The target was a TIGR00725 family protein from Actinomycetes bacterium.

Target sequence: MNTPPYVAVIGASNATEWELASAERVGQLLAEAGYVLVCGGLGGVMDAAARGSAAGGGISIGILPDNERDSASRHLTVAIATGFGEARNVIVARSADAVIAVGGDAVTQLRRLLPQMS

Starting nanobody, numbered sequentially rather than by an antibody scheme: QVQLVESGGGLVQAGGSLRLSCTASGRTSSIIDMAWFRQAPGKEREFLATVILGTDTIYYMDSVKGRFTISRDKGKNTVYLQMDSLKPEDTAVYYCTAEALGGLGYEYWGQGTQVTVSS

Predicted structure:
């Protein structure tokens, strides 16, 4: 399969500094690997991951809970307004080939996934 | 293929300040972030702060936020750690580290520099 993998990144809007650093590192690593980042499109972990993706020249897709794109992270490549509220998280999950939950081990999780997804 | 050299450690009285520096050389274009860790005798290594090189975003652990400041000189491939309001609890060997693309986390480490804070 030559289609790039989609990887969902999930985590807190009010994340700790370590979680934000980890999310940004994950976003950058996904971008360098050529993988598409999918997230909820808002702040915290989602924004940090999108920022890392943009810095690495990657593609990021935000699946937003609102009817409008106004709350979207500025770093997203694509923002999709759904109006589904938290139910949009189903779309985030179903769009992805793998999910990274940002916490103390997110970068370790990602590095184990990268060889398996190529 | 990345070498890190720290400097700036030493002995200082509580309440004082030190500035550590770390210069990276070799294949530095692959580095995604540079971080500072420390290790006190008999304790595990502790992550302190990192700078994400692609975005210049800086993150600090709560234990040092407000007292320590990381900064960067892009032209010299150098990262600094300004340590203010030092406490005896900050006594440790301080390590500069780097994480590169294709690696397994923070795989590059400097030799370490001793910081000793006396009462």

All structures and effects on binding described here were computational predictions, not measurements.

## Round 1: I32T

The I32T variant's affinity for the target was estimated to be far lower than that of the parent sequence, here the starting design. Ile32, in the binder's CDR1, had rested against Gln28 and Leu29 on a target helix. With threonine, no reliable binding arrangement emerged. A smaller, more polar side chain probably covered this partly hydrophobic patch poorly.

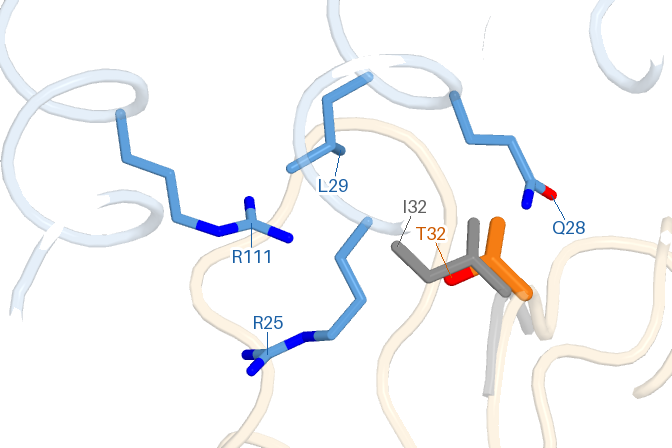
I32T overlaid on the parent pose near target Arg25, Gln28, Leu29 and Arg111, with the old side chain in gray, the new one in orange and target residues in blue. Only one of the repeated predictions is pictured each time, with dashes for its possible hydrogen bonds; only those that persist from model to model count as bonds in the text.

## Round 2: Y106R

The computed verdict on Y106R was strongly detrimental. Tyr106, in CDR3, had lain against the target's Arg25, and the arginine variant could not be placed on the target with confidence. Bringing a positive charge up to another arginine may have caused repulsion. The parent sequence kept Tyr106.

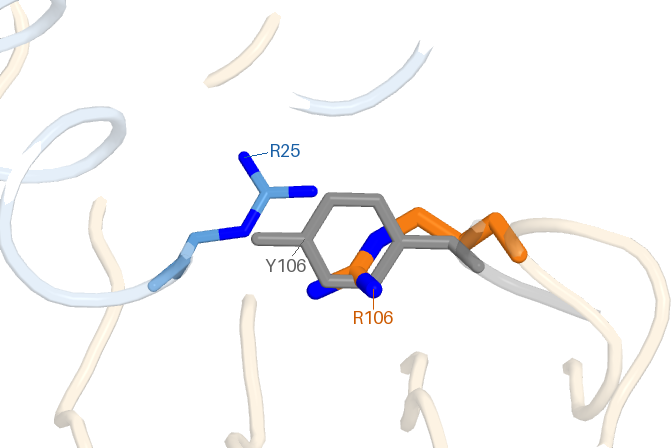
Y106R overlaid on the parent pose beside target Arg25.

## Round 3: Y106F

With Y106F, the binder was predicted to bind much less strongly, and its position on the target became uncertain. Phenylalanine kept the ring that had touched target Arg25 and lacked only the hydroxyl. No hydrogen bond had been seen for that hydroxyl, so the contacts did not explain the loss, although a wholly nonpolar side chain may have suited the charged surroundings badly.

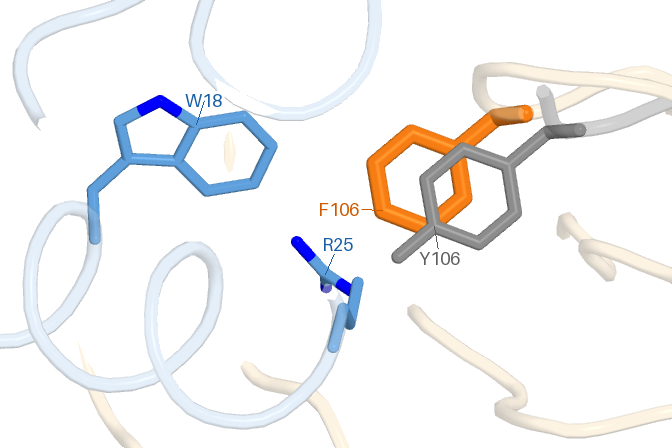
Y106F with target Trp18 and Arg25.

## Round 4: Y59W

For this binder, Y59W was expected to hinder binding severely. Tyr59, in CDR2, had sat against the target's Glu17, Leu20, Ala21 and Glu24 while hydrogen bonding to Glu24 and Arg51. The tryptophan variant gave no dependable complex. Its larger ring system probably fitted the space poorly and could not reproduce the bonding of a tyrosine hydroxyl.

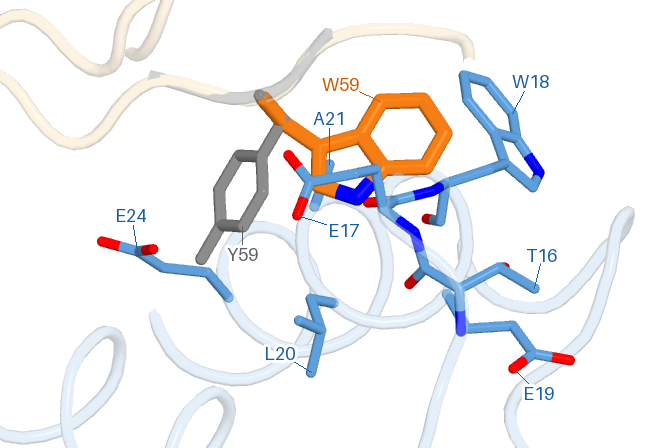
Y59W overlaid on the parent pose near target Glu17, Leu20, Ala21 and Glu24.

## Round 5: Y59T

The estimated affinity of the Y59T variant fell far below that of the parent sequence, and the model settled on no clear arrangement. Threonine retained a hydroxyl, but on a much shorter side chain. It probably could neither reach the target's Glu24 and Arg51 nor cover Leu20 and Ala21 as the tyrosine had.

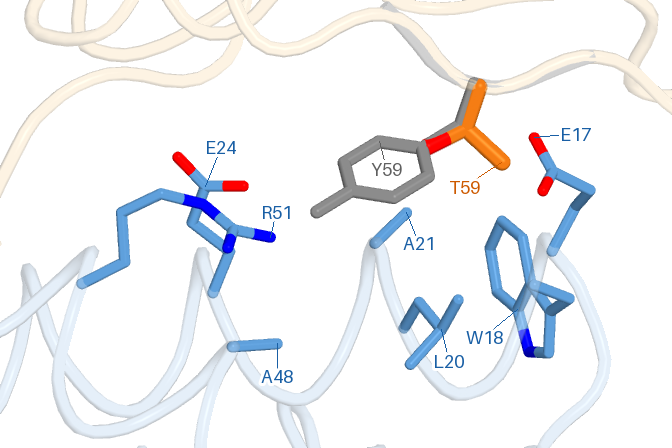
Y59T overlaid on the parent pose near target Leu20, Ala21, Glu24 and Arg51.

## Round 6: G54Y

G54Y was judged highly detrimental to predicted binding. Gly54, in CDR2, had made no consistent contact with the target, yet the tyrosine variant could not be docked convincingly. No lost contact accounted for this. Glycine allows backbone shapes that other residues resist, so the mutation may have distorted the loop, or the ring may simply have lacked room.

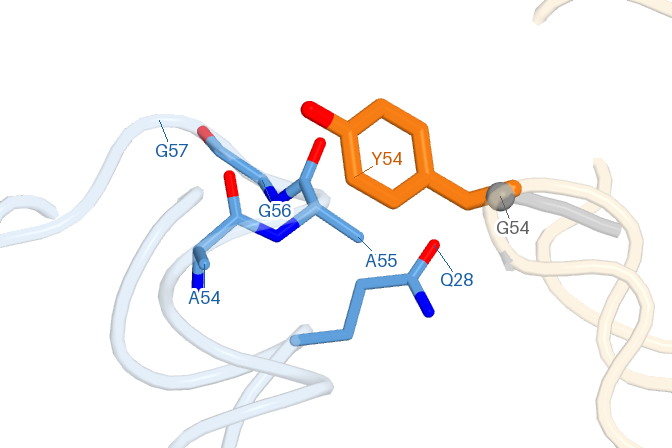
G54Y overlaid on the parent pose near target Gln28, Ala54 and Ala55.

## Round 7: Y59I

Once given Y59I, the binder was expected to hold the target far more weakly, and no trustworthy complex was obtained. Isoleucine offered a hydrophobic surface for the target's Leu20 and Ala21, but its side chain could not hydrogen bond to Glu24 or Arg51. Hydrophobicity alone appeared insufficient to replace Tyr59.

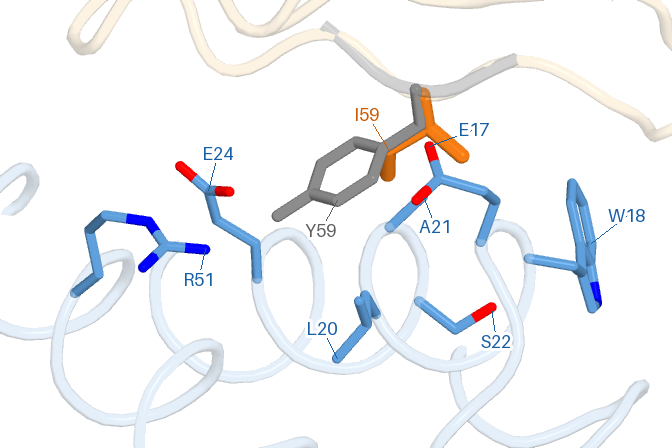
Y59I overlaid on the parent pose near target Leu20, Ala21, Glu24 and Arg51.

## Round 8: T55Y

In this binder, T55Y greatly hindered modelled binding. Thr55, in CDR2, had hydrogen bonded to the target's Glu24 and leaned against Arg51. With tyrosine, the binder's placement was unresolved. The hydroxyl would have sat much farther from the backbone, likely overshooting Glu24, while the ring may have crowded Arg51.

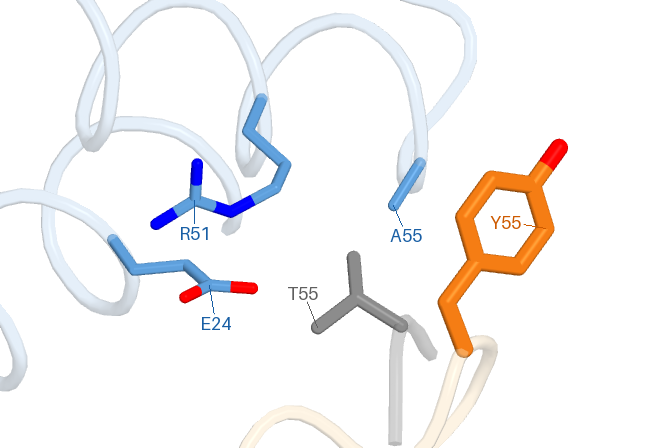
T55Y overlaid on the parent pose near target Glu24, Arg51 and Ala55.

## Round 9: T57S

The T57S variant's affinity was estimated to be higher than that of the parent sequence. Thr57, in CDR2, had both hydrogen bonded to the target's Glu24 and pressed against it. Serine kept the hydrogen bond without the close packing. Removing the methyl group may have eased crowding around the carboxylate and let the hydroxyl orient more freely. T57S became part of the parent sequence.

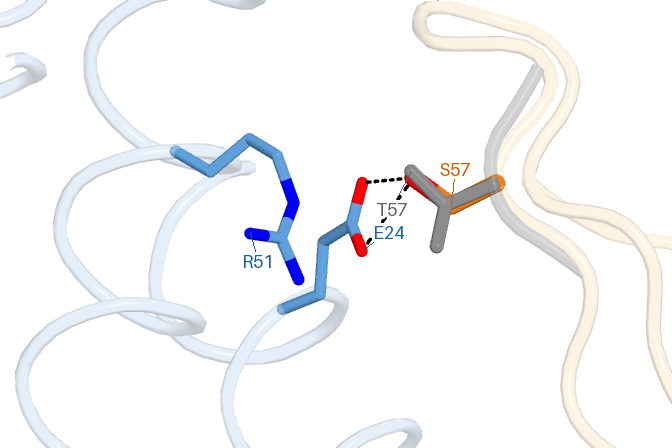
T57S with target Glu24 and Arg51.

## Round 10: Y59N

The prediction for Y59N was sharply detrimental. In the updated parent sequence, Tyr59 still lay against target Glu17, Leu20 and Ala21 and hydrogen bonded to Glu24 and Arg51. The asparagine variant found no well-defined position on the target. Its amide could form hydrogen bonds in principle, but probably lacked the reach and broad face of tyrosine.

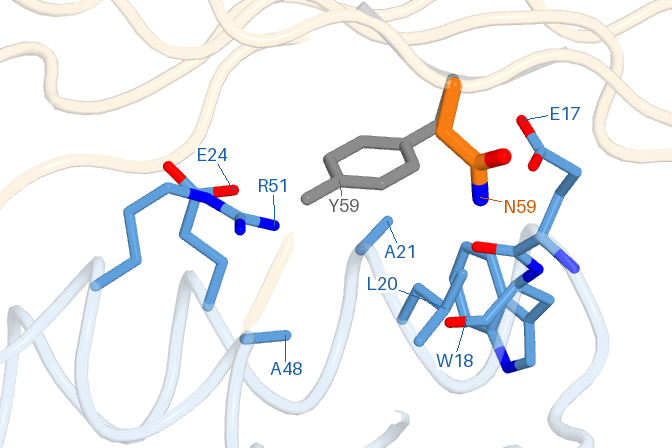
Y59N overlaid on the parent pose near target Glu17, Leu20, Ala21, Glu24 and Arg51.

## Round 11: I52F

With I52F added, the binder was predicted to bind more strongly. Ile52, in CDR2, had touched the target's Glu24 and Arg25, and phenylalanine kept those contacts while extending to Ala21. The ring probably filled the space over this small residue more completely.

Nearby contacts also shifted. The binder's Thr55 came to rest against target Arg51 instead of Glu24, and its Glu99 gained packing against target Arg25 as its Asp33 lost it. I52F was carried forward alongside T57S.

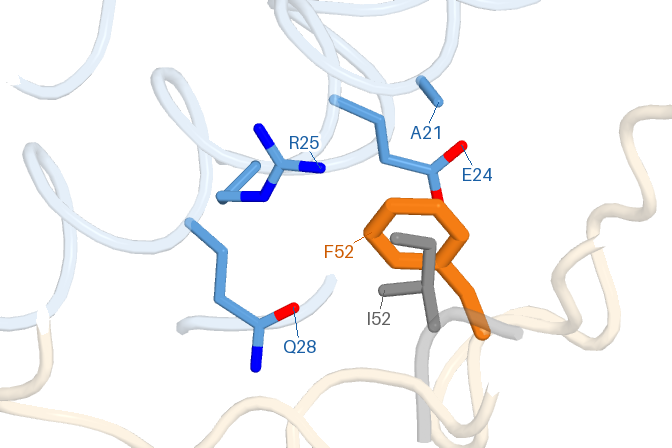
I52F with target Ala21, Glu24, Arg25 and Gln28.

## Round 12: Y59R

For this binder, Y59R was computed to hinder binding badly, leaving no credible complex. Arginine was long enough to approach the target's Glu17 or Glu24, but it would also have brought positive charge toward Arg51, which Tyr59 had hydrogen bonded. Like the earlier replacements, it apparently could not match the combination of a compact, flat ring and a well-placed hydroxyl.

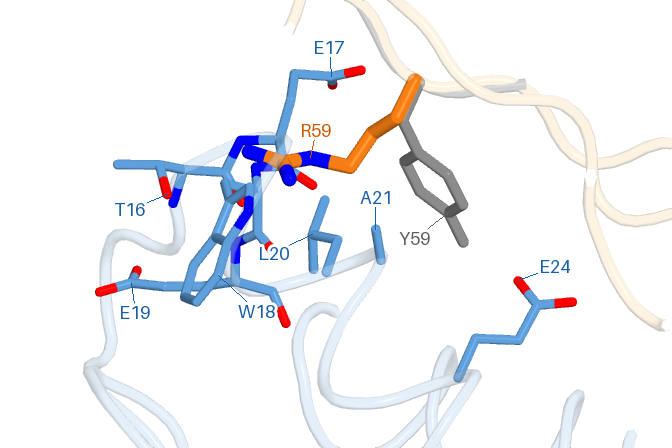
Y59R overlaid on the parent pose near target Glu17, Leu20, Ala21 and Glu24.

## Round 13: F52V

The F52V variant was estimated to have far lower affinity than the parent sequence. Phe52 had spanned the target's Ala21, Glu24 and Arg25, whereas with valine the binding arrangement was uncertain. Valine was smaller even than the original isoleucine and probably left a gap against the helix. Among these three hydrophobic residues, the predictions favored the largest, and Phe52 stayed.

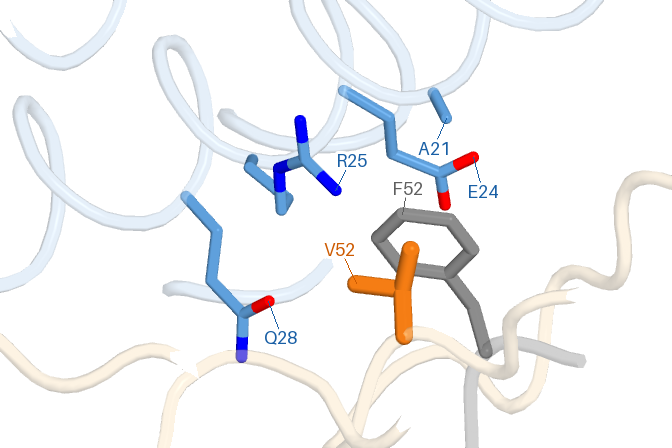
F52V with target Ala21, Glu24, Arg25 and Gln28.

## Round 14: I32L

The modelled verdict on I32L was detrimental. Where Ile32 had met the target's Gln28 and Leu29, leucine met Arg25 and Gln28, and the binder's Leu101 also picked up a contact with Gln28. Moving the branch point of the side chain thus cost the hydrophobic contact with Leu29, which the new contacts apparently did not repay. Together with I32T, this suggested that both the shape and the nonpolar character of isoleucine mattered.

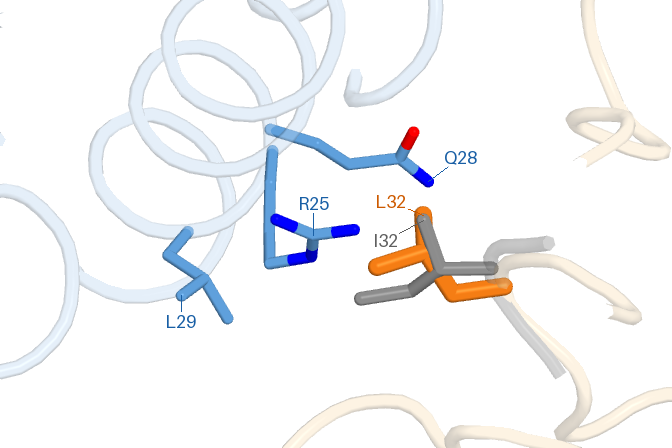
I32L with target Arg25, Gln28 and Leu29.

## Round 15: L104E

Carrying L104E, the binder was expected to bind much less strongly. Leu104, in CDR3, had lain against the target's Arg111. Although glutamate might have paired with that arginine, the variant yielded no reliable complex. An arginine has a nonpolar stem as well as a charged tip, and this position seemed to need hydrophobic packing more than an opposite charge.

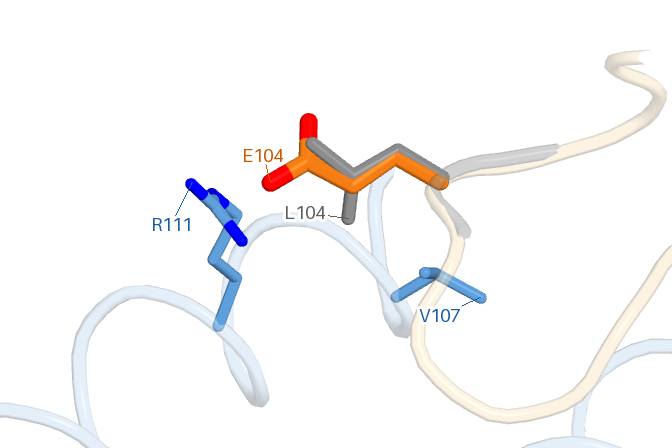
L104E overlaid on the parent pose near target Val107 and Arg111.

## Round 16: Y106E

For this binder, Y106E was predicted to help binding greatly. By this point Tyr106 only grazed the target's Arg25, and Glu106 likewise only brushed Arg111, so the main changes lay elsewhere. The binder's Leu104 gained a backbone hydrogen bond to target Arg111 and a contact with Leu114, and framework Phe37 met target Trp18. The binder's Glu99 lost its salt bridge to target Arg25.

A negative charge near these arginines may have helped CDR3 settle more closely against the target. That reading fitted the poor predictions for positive arginine and nonpolar phenylalanine here, although those were tried on an earlier parent sequence and Glu106 formed no salt bridge of its own. Y106E joined T57S and I52F in the parent sequence.

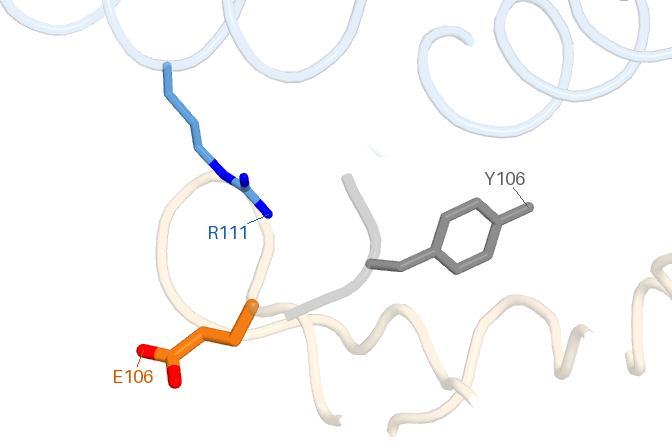
Y106E beside target Arg111, with the previous binder overlaid on the new pose.

## Round 17: D33N

The D33N variant's estimated affinity was far below that of the parent sequence. Asp33, in CDR1, had formed a salt bridge with the target's Arg25, which asparagine scarcely contacted. The binder's Glu99 switched from packing against Arg25 to forming a salt bridge with it, and its Leu104 lost packing against target Arg111.

Since asparagine was nearly the same size as aspartate, the missing charge was the likely cause. The substitute salt bridge did not make up for it, and Asp33 was retained.

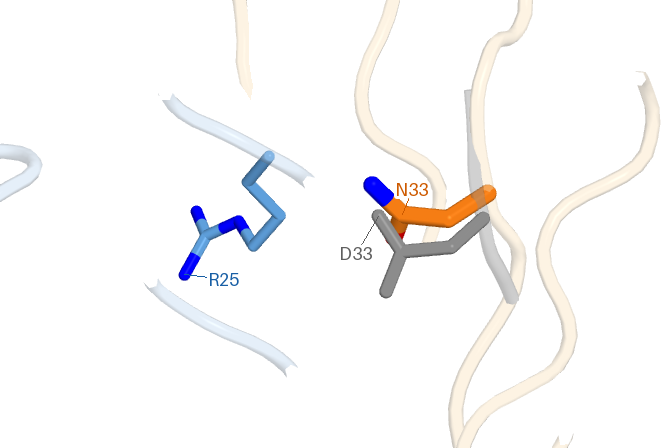
D33N with target Arg25.

## Round 18: L104V

The computed verdict on L104V was inconsequential. Leu104 had contacted the target's Arg111, Leu114 and Pro115 and made a backbone hydrogen bond to Arg111. Valine kept the packing against Arg111 and Leu114 but lost the Pro115 contact and the hydrogen bond. Set beside L104E, this suggested that being hydrophobic mattered more here than exact size. The parent sequence kept Leu104.

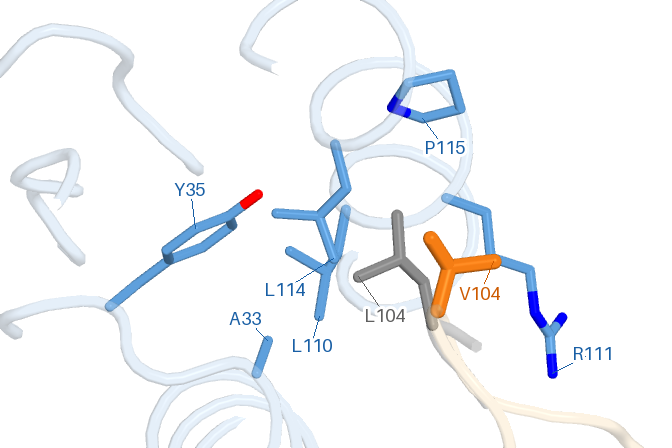
L104V with target Arg111, Leu114 and Pro115.

## The resulting design

The best design combined T57S, I52F and Y106E. It was predicted to bind far better than the starting nanobody, and its interface was modelled with confidence.

Final sequence: QVQLVESGGGLVQAGGSLRLSCTASGRTSSIIDMAWFRQAPGKEREFLATVFLGTDSIYYMDSVKGRFTISRDKGKNTVYLQMDSLKPEDTAVYYCTAEALGGLGEEYWGQGTQVTVSS

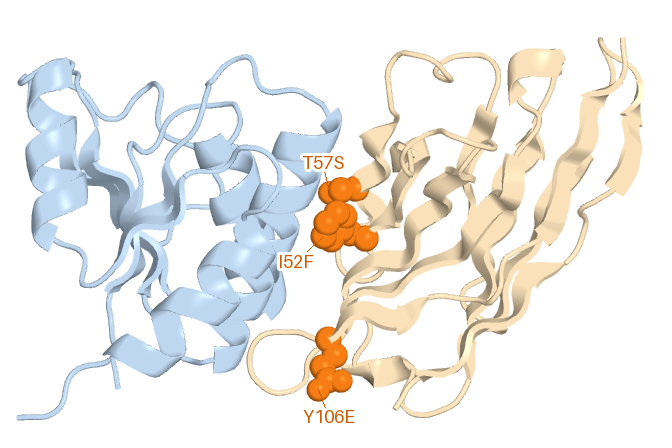
The whole final complex, with the target in pale blue, the binder in pale orange and the side chains changed by I52F, T57S and Y106E as orange spheres.

## What the target wants from a binder

The predictions favored a close fit of CDR2 to the target helix running through Glu17, Ala21 and Glu24. Binder position 59 needed tyrosine, which combined packing with hydrogen bonds to target Glu24 and Arg51, and position 52 did best with a phenylalanine ring over target Ala21, Glu24 and Arg25. Small hydroxyl side chains, Thr55 and Ser57, completed the bonding around target Glu24.

Near the target's Arg25 and Arg111, the predictions favored acidic residues in particular places: Asp33 for its salt bridge to Arg25, and Glu106, apparently through an indirect effect. The binder's Glu99 paired with Arg111 but was never varied. Hydrophobic side chains were preferred at binder position 32, where isoleucine reached target Leu29, and at 104, where leucine or valine met target Arg111 and Leu114. The framework added untested contacts, with Phe37 and Phe47 against target Trp18, and Lys65 and the Tyr60 backbone engaging target Glu17.

The changes to avoid, on these predictions, were replacing the binder's Tyr59 or Ile32, shrinking Phe52, putting bulky rings at 54 or 55, neutralizing Asp33, placing an acid at 104, and using a positive or purely nonpolar aromatic side chain at 106.